The target is a cyclophilin TM1367-like domain-containing protein from Nitrososphaerota.

Target sequence: MAGSVSRTRLLLELKGKGICECEFARHMAPLTVGTLLRTVPIEGRAHRYEDQFIYFETGITIGTEKRKTDFKRGDMTFMIASGSICIFVKDISTSTNMNPIGKVITNLELIENSTSGDVLLLRKS

Starting binder: QISPESLVELFSQSEEVERFFRDLKFNTRPDPFFYHRQLRRQVHAKLKKALKKKSSKKYREELDKLLDQKLDKRFNEFMREQFQ

Here is the predicted structure of the unmutated complex.
């Protein structure tokens, strides 16, 4: 196949509060990213894990793919244990099984200030 | 009628939820995020079943939000205790 689309720009909307731009990178986890892109729009209630990350369930089950343990603020991952998209709000290392999928590009502070129960919507622009 | 906060407290502090966190403390093999997801689903289902006839969509959405806040707070407390 000539030319692969390795990066896809998406919108991550915090309903009633604002919109973040984010980017998925297929080469980080091709199966995971491909499945997520075929599934958008994805909506879920936010769950906050301390000062580390915000996550929401996708309804998707995918196993480990290019696992990483070190993440930076703004990184996006797929957490295998709950089938969730995670958005990191702090630089951390974690033993929790995560597939890297991309990063938030703009307005990360909307996510940093969000609480459990807020509604997130991942959609194409 | 019962306030959303009081109803959420009842379902988030039930004997089932207390037993869940006690059992999770002594079972270190499973990923705790997997089991917290399962707990959230079970408690939400029980609350939804209890509310069938009286609840507006707005009221149910408020309850879901408050319930998630309480259950996540308890999970975060559990995780701090296990990994401090």
């Amino acid at each position: 196949m000539a030319g692969s689309v390795s990066r896809t720009r998406l919108l991550l909307e915090l309903k009633g509060k604002g919109i973040c731009e984010c980017e998925f990178a297929r080469h980080m986890a091709p199966l995971t990213v491909g499945t997520l892109l075929r599934t958008v729009p994805i909506e879920g209630r936010a769950h906050r894990y301390e000062d580390q990350f915000i996550y929401f369930e996708t309804g998707i089950t995918i196993g480990t793919e290019k696992r990483k343990t070190d993440f930076k603020r703004g990184d996006m991952t797929f957490m295998i244990a709950s089938g969730s998209i995670c958005i990191f709000v702090k630089d951390i290392s974690t033993s929790t099984n995560m597939n890297p999928i991309g990063k938030v590009i703009t307005n990360l502070e909307l996510i940093e200030n969000s609480t459990s129960g807020d509604v997130l919507l991942l959609r194409k622009s | 009628q019962i306030s959303p906060e009081s109803l959420v407290e009842l379902f988030s502090q039930s004997e089932e939820v207390e037993r869940f966190f006690r059992d999770l403390k002594f079972n270190t093999r499973p990923d705790p995020f997997f089991y917290h997801r399962q707990l959230r689903r079970q408690v939400h289902a029980k609350l939804k079943k209890a509310l069938k006839k009286k609840s507006s969509k707005k009221y149910r959405e408020e309850l879901d939000k408050l319930l998630d806040q309480k259950l996540d707070k308890r999970f975060n407390e559990f995780m701090r205790e296990q990994f401090q």

All structures and changes in binding described here are predicted, not measured.

Round 1 tests F33L/R40S/H44Q/D68T on the starting binder, the first template. Bottom line: predicted binding is about the same. In helix 3, F33 lies against target Y49, F53, Y55, M79 and T96. L33 keeps F53, M79 and T96 but trades the tyrosines for F88, T94 and M98. S40 gives up arginine's hydrogen bonds to target H47 and Y55 and its salt bridge to E57, while position 44 hardly participates. In helix 4, T68 touches target R45 without the aspartate's salt bridge. New contacts, including binder P32 on target Y49 and F53, may offset the losses. The template stays.

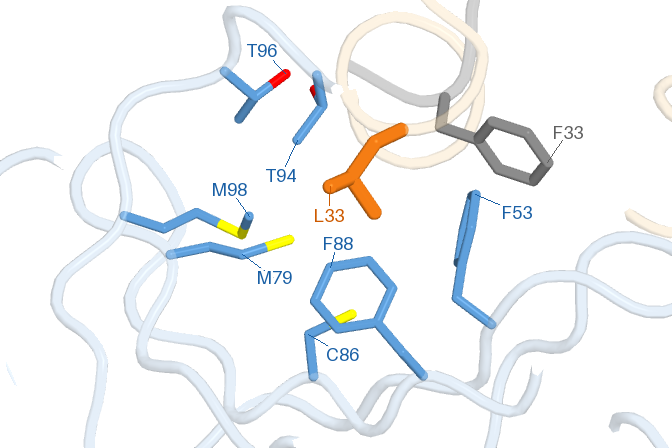
F33L near target F53, M79 and F88, with the old binder overlaid on the new pose; old side chains are gray, new ones orange and target residues blue. Throughout, dashed lines are the polar contacts of just the one model drawn; the description keeps to bonds found in a majority of the models.

Round 2: following F33M/R37Q/Q69T/D72Y, the binder is predicted to bind far more weakly. No reliable pose emerges, so only the old contacts offer clues. Besides F33's hydrophobic packing, the replacements disturb hydrogen bonds from R37 to the target S82 backbone, Q69 to the target S116 backbone, and D72 to target H47 and S116. Any of these could matter, and none is kept.

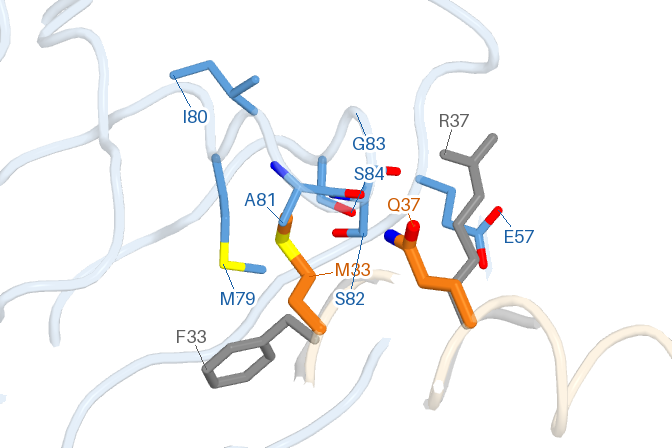
F33M/R37Q overlaid on the template's pose, near target E57, M79 and S82.

Round 3: the R40H/Q69Y/D72L variant falls far short of the template in predicted binding, and its placement is uncertain. R40 and D72 approach target H47 from different helices. Histidine lacks arginine's reach and dependable charge, and leucine's side chain cannot hydrogen-bond, so this polar network plausibly suffers on both sides.

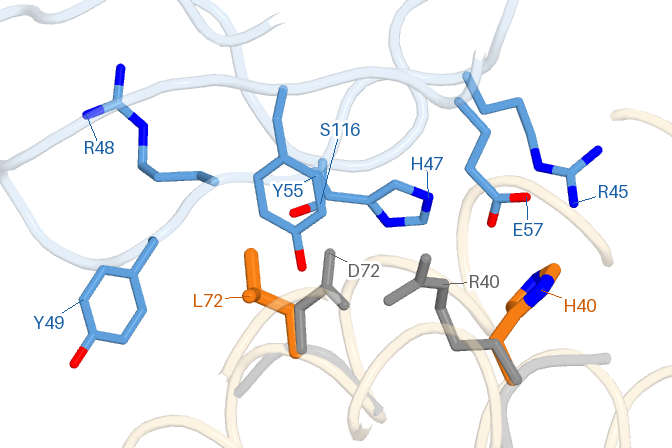
D72L/R40H placed on the template's pose, with target H47, Y55, E57 and S116.

Round 4: R40T/F75H/R80Y makes the modelled binder far less sticky toward the target. The model cannot settle on a complex. In the template, R40 and R80 form salt bridges with target E57 and E50, and F75 rests on target Y49. Removing both charges while making that ring more polar may be too much at once.

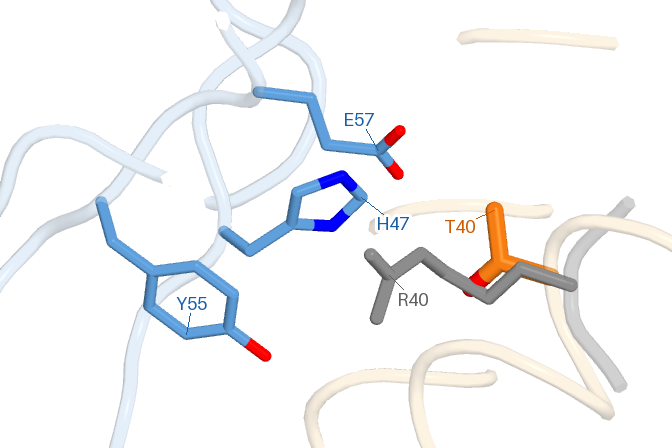
R40T overlaid on the template's pose, beside target H47, Y55 and E57.

Round 5: when introduced into the template, H36Y/N76D/M79I greatly impairs predicted binding. Y36 only grazes target Y55, as histidine did, and I79 still meets target Y49. The clearest change is at binder position 76, where asparagine hydrogen-bonds to the target R48 backbone and touches Y49 and E50. Aspartate keeps only the E50 contact, probably an unfavorable meeting of like charges. Binder R40 also loses its bond to target Y55.

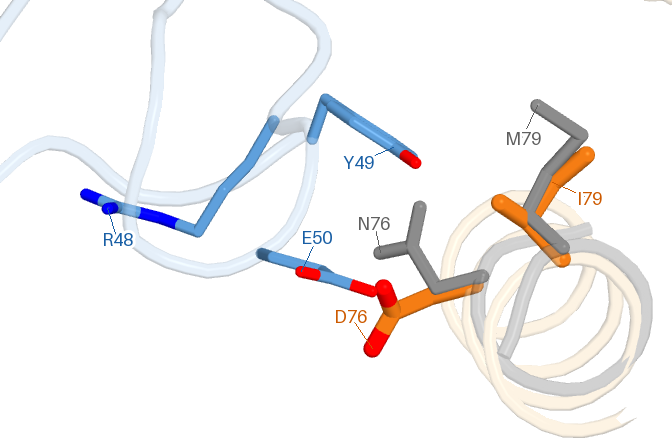
N76D/M79I with target R48, Y49 and E50.

Round 6: versus the template, D64E/D68N/M79H is expected to bind far worse. E64 drifts from target R45, and neutral N68 loses the salt bridge to it. H79 adds a hydrogen bond to target Y49 but puts a polar ring where a flexible, greasy chain sat. Binder R40 loses its bond to target Y55, and D72 its packing on target S116. The damage cannot be assigned to one replacement.

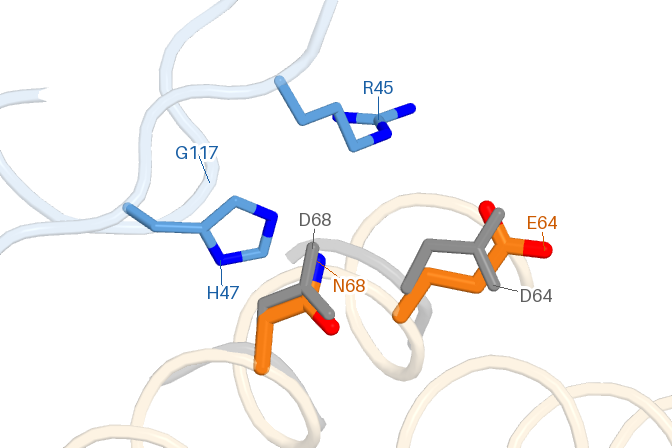
D68N/D64E with target R45, H47 and G117.

Round 7 tests D64N/D72Y/R80F. Bottom line: much poorer predicted binding. There is no dependable structure to inspect. Tyrosine may be too bulky for D72's place between target H47 and S116, and phenylalanine cannot reproduce R80's salt bridge to target E50.

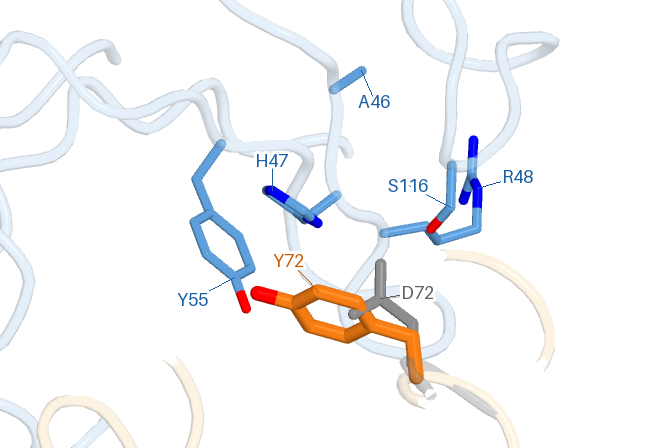
D72Y superposed on the template's pose, near target H47, R48 and S116.

Round 8: following R37L/R40F/R41N/N76T, modelled binding is far weaker, with no trustworthy pose. All three replaced arginines sit on helix 3 and contact target E57, so that acid presumably loses its positive partners. The shorter T76 may also miss the target R48 backbone.

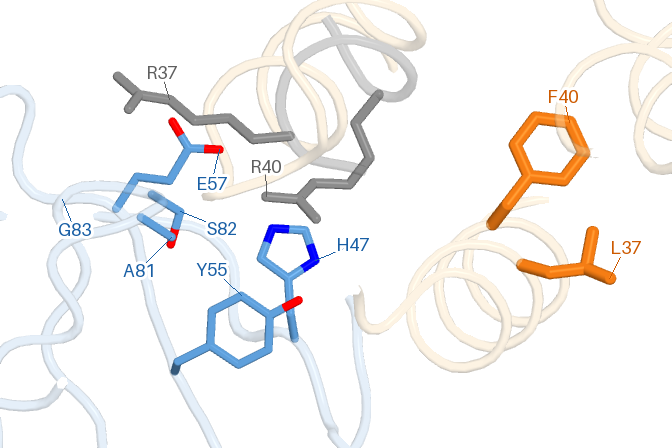
R37L/R40F overlaid on the template's pose, with target H47, Y55, E57 and S82.

Round 9: the F34Y/R40H/D72V/F75L variant is predicted to underperform the template by a wide margin. Its docking is unresolved. As in round 3, both R40 and D72 are replaced, which probably undoes their bonds to target H47. F34's contact with target A81 and F75's with Y49 may be disturbed too.

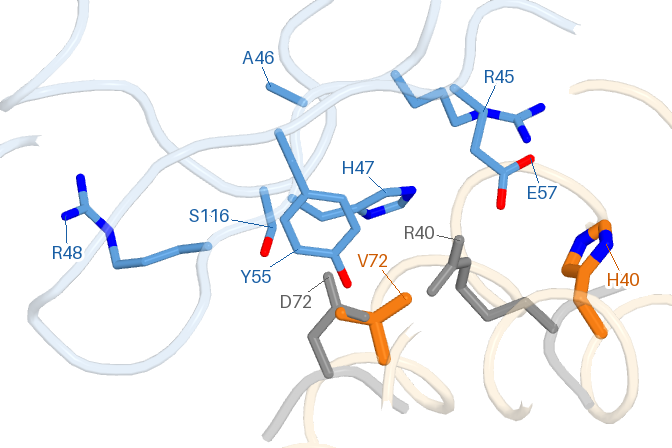
D72V/R40H near target H47, Y55, E57 and S116.

Round 10: F34A/D64Q/D68T makes the modelled binder stickier toward the target. A34 still touches target A81, so that contact needs no ring. Q64 gains a hydrogen bond to target R45, and T68 exchanges the R45 salt bridge for packing on R45, S116 and G117. The salt bridge thus appears dispensable, and this gain also survives the loss of R40's bond to target Y55. Binder K65 now lies near a like charge, target K17. No single replacement can be credited, and all three enter the template.

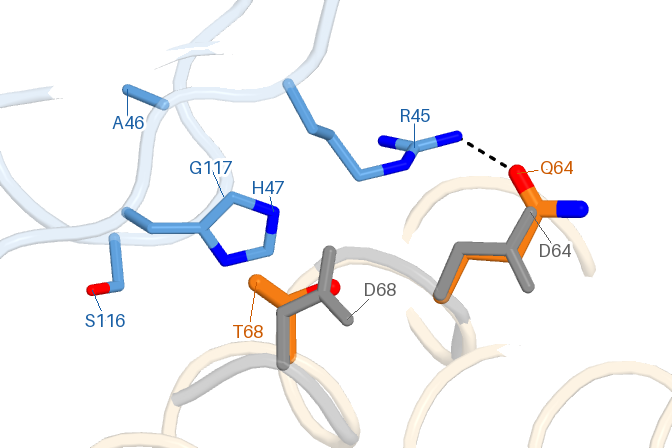
D68T/D64Q with target R45, S116 and G117.

Round 11: when introduced into the new template, F33V/K65I/F75G/N76G sharply reduces predicted binding. No convincing complex forms. Valine probably covers too little of F33's hydrophobic patch. The adjacent glycines remove the side chains that meet target Y49 and the R48 backbone, and may loosen helix 4 itself.

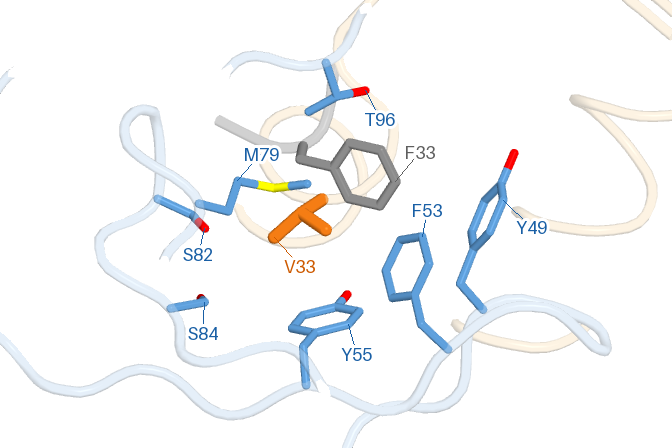
F33V among target Y49, F53, Y55 and M79.

Round 12: versus the template, Y35V/E61D/K65A/F83R is predicted to bind better. A65 keeps lysine's contact with target G117, dropping both the salt bridge to target D118 and the close approach to K17. Relief of that repulsion may help, but is not tested alone. D61 only brushes target R45, V35 and R83 make no consistent contact, and Q64 loses its hydrogen bond to R45. The contacts explain the gain only in part. All four replacements are carried forward.

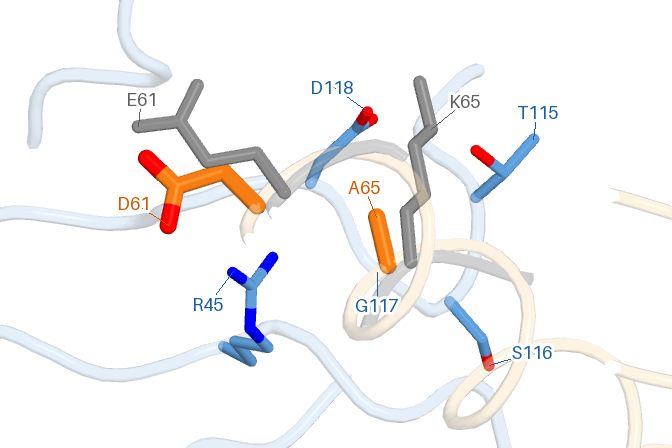
K65A/E61D with target R45, G117 and D118.

Round 13 tests D72Q alone. Bottom line: far poorer predicted binding. Aspartate hydrogen-bonds to target H47 and S116. The longer, neutral glutamine still touches both but bonds instead to Y55 and the R48 backbone. Binder T68 gains packing on target R45 and H47, while R80 loses packing on target E50. The new contacts do not compensate, suggesting that this site wants aspartate's short reach and charge. That reading fits the earlier variants with tyrosine, leucine or valine here.

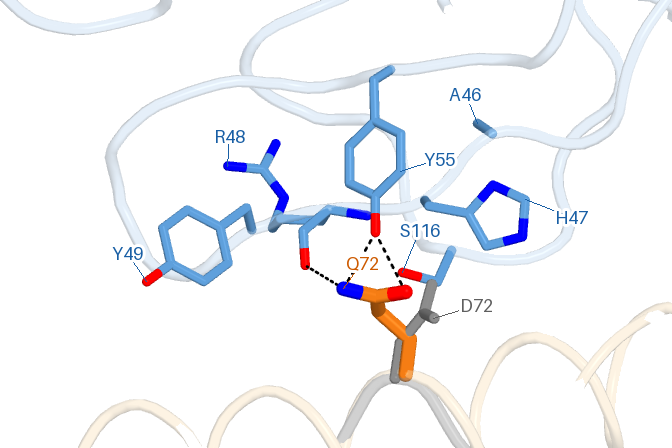
D72Q with target H47, R48, Y55 and S116.

Round 14: following R40A/R41S/A65G/D72P, the binder is expected to bind far more weakly. Its position on the target is undetermined. Two salt bridges to target E57 become impossible, as do D72's side-chain hydrogen bonds. Glycine and proline are also poor helix formers, so helix 4 may distort.

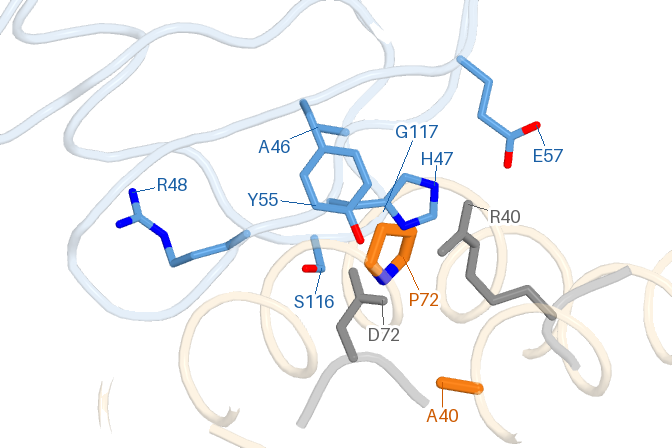
D72P/R40A placed on the template's pose, near target H47, E57 and S116.

Round 15: the H36F variant outperforms the template in predicted binding. Either ring makes only glancing contact with target Y55, so the benefit looks indirect. Binder R40 regains its hydrogen bond to Y55, and D72 adds one to the target R48 backbone. A nonpolar ring on helix 3 may help seat these neighbors, though the tyrosine of round 5, tested with other replacements, brought no such gain. F36 joins the template.

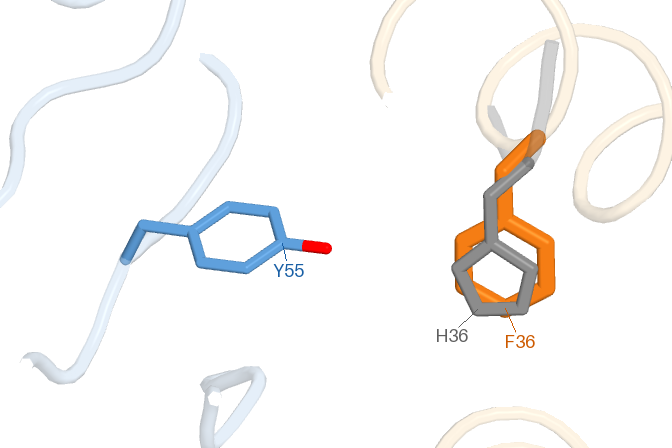
H36F beside target Y55.

Round 16: Q64E/N76D/M79Y/R80K leaves the modelled binder much less sticky toward the target. The pose changes. E64 forms a salt bridge with target R45, but D76 leaves the target R48 backbone to bond with Y49 and T96. Y79 moves from target Y49 to R67 and N97, and K80 abandons target E50 for T94 and T96. As in round 5, aspartate at binder position 76 accompanies a large loss, perhaps because target E50 repels it.

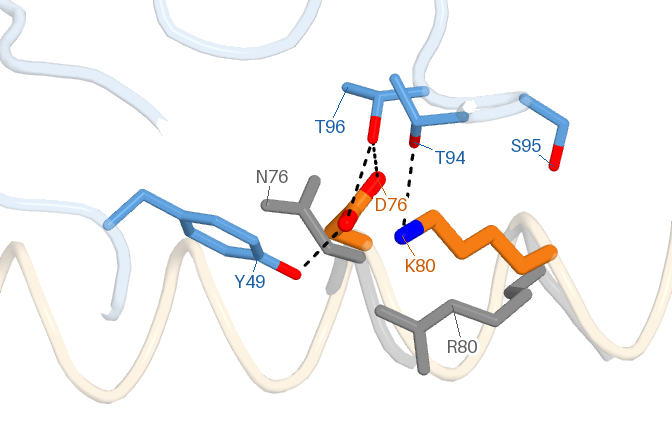
N76D/R80K near target Y49, T94 and T96, with the old binder overlaid on the new pose.

Round 17: when introduced into the template, A34F/F36H/H44R/K48R impairs predicted binding. F34 touches target A81 just as alanine does, and binder position 48 stays clear of the target. R44 adds a salt bridge to target E57. With histidine back at 36, however, the two hydrogen bonds gained in round 15 disappear, which supports an indirect role for F36. The template is unchanged.

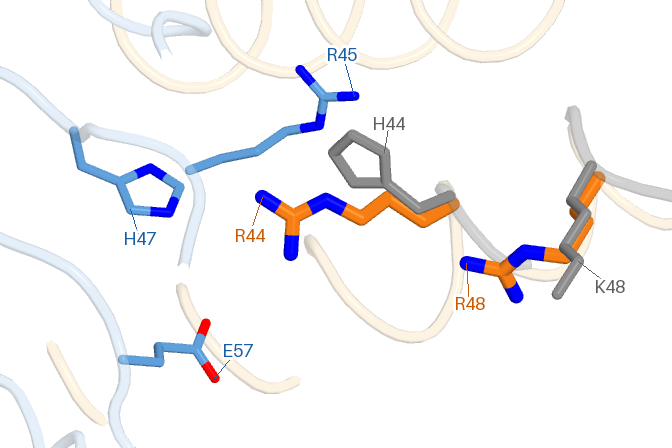
H44R/K48R with target R45, H47 and E57.

Round 18: versus the template, T28G/D31E/H44R is predicted to bind far worse. No pose is credible. Of these positions only D31, in the loop before helix 3, contacts the target, at A81. Lengthening it and adding a flexible glycine nearby may unsettle the loop, but the contacts give no firm explanation.

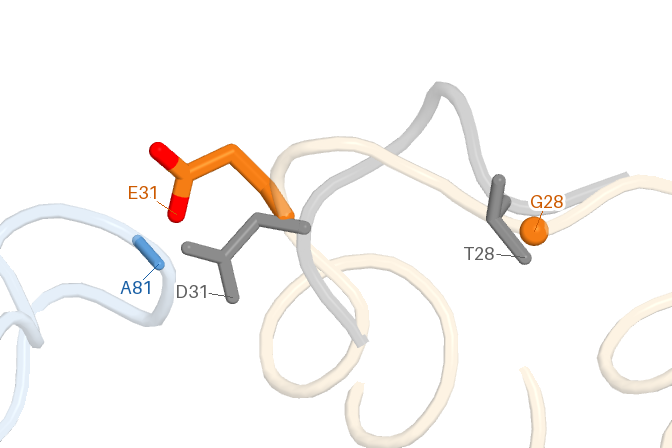
D31E/T28G overlaid on the template's pose, near target A81.

The best design is the round 15 template, carrying F34A/Y35V/H36F/E61D/D64Q/K65A/D68T/F83R. It is predicted to bind far better than the start, with a confidently modelled interface in which binder R83 also hydrogen-bonds to target Y49.

Final binder: QISPESLVELFSQSEEVERFFRDLKFNTRPDPFAVFRQLRRQVHAKLKKALKKKSSKKYRDELQALLTQKLDKRFNEFMREQRQ

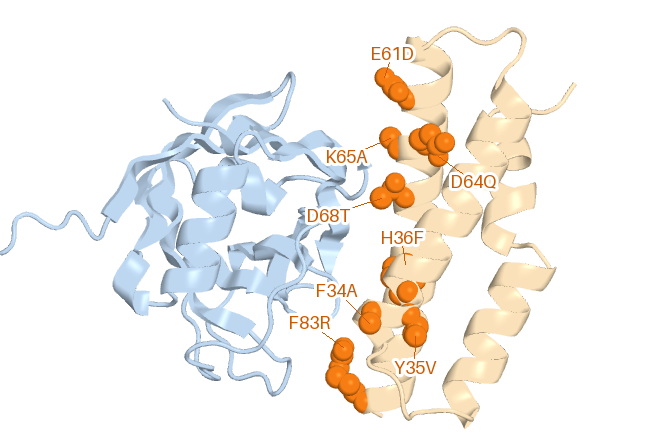
The whole final complex, with the target pale blue, the binder pale orange and side chains that differ from the start as orange spheres.

The predictions favor a polar center with hydrophobic packing alongside. The best-supported requirement is aspartate at binder position 72, bonding to target H47, S116 and the R48 backbone. Around it, the best design retains Q69 for the target S116 backbone, N76 for the target R48 backbone, R37 and R40 for target E57, and R80 for target E50. These are only replaced in groups, so their individual weights are uncertain, and R40S is tolerated in one combination.

Binder position 33 appears to need a sizable hydrophobic side chain, phenylalanine or possibly leucine, for the patch around target F53 and M79. Binder F75 and M79 cover target Y49, and phenylalanine beats histidine at 36 despite hardly reaching the target. Small residues are compatible with better predicted binding at 34, facing target A81, and at 65 and 68, near target G117.

The predictions argue against replacing D72, placing an acid at 76, stripping several arginines together, or putting glycine or proline into helix 4. An added salt bridge or hydrogen bond is no guarantee of improvement when the existing polar network is disturbed.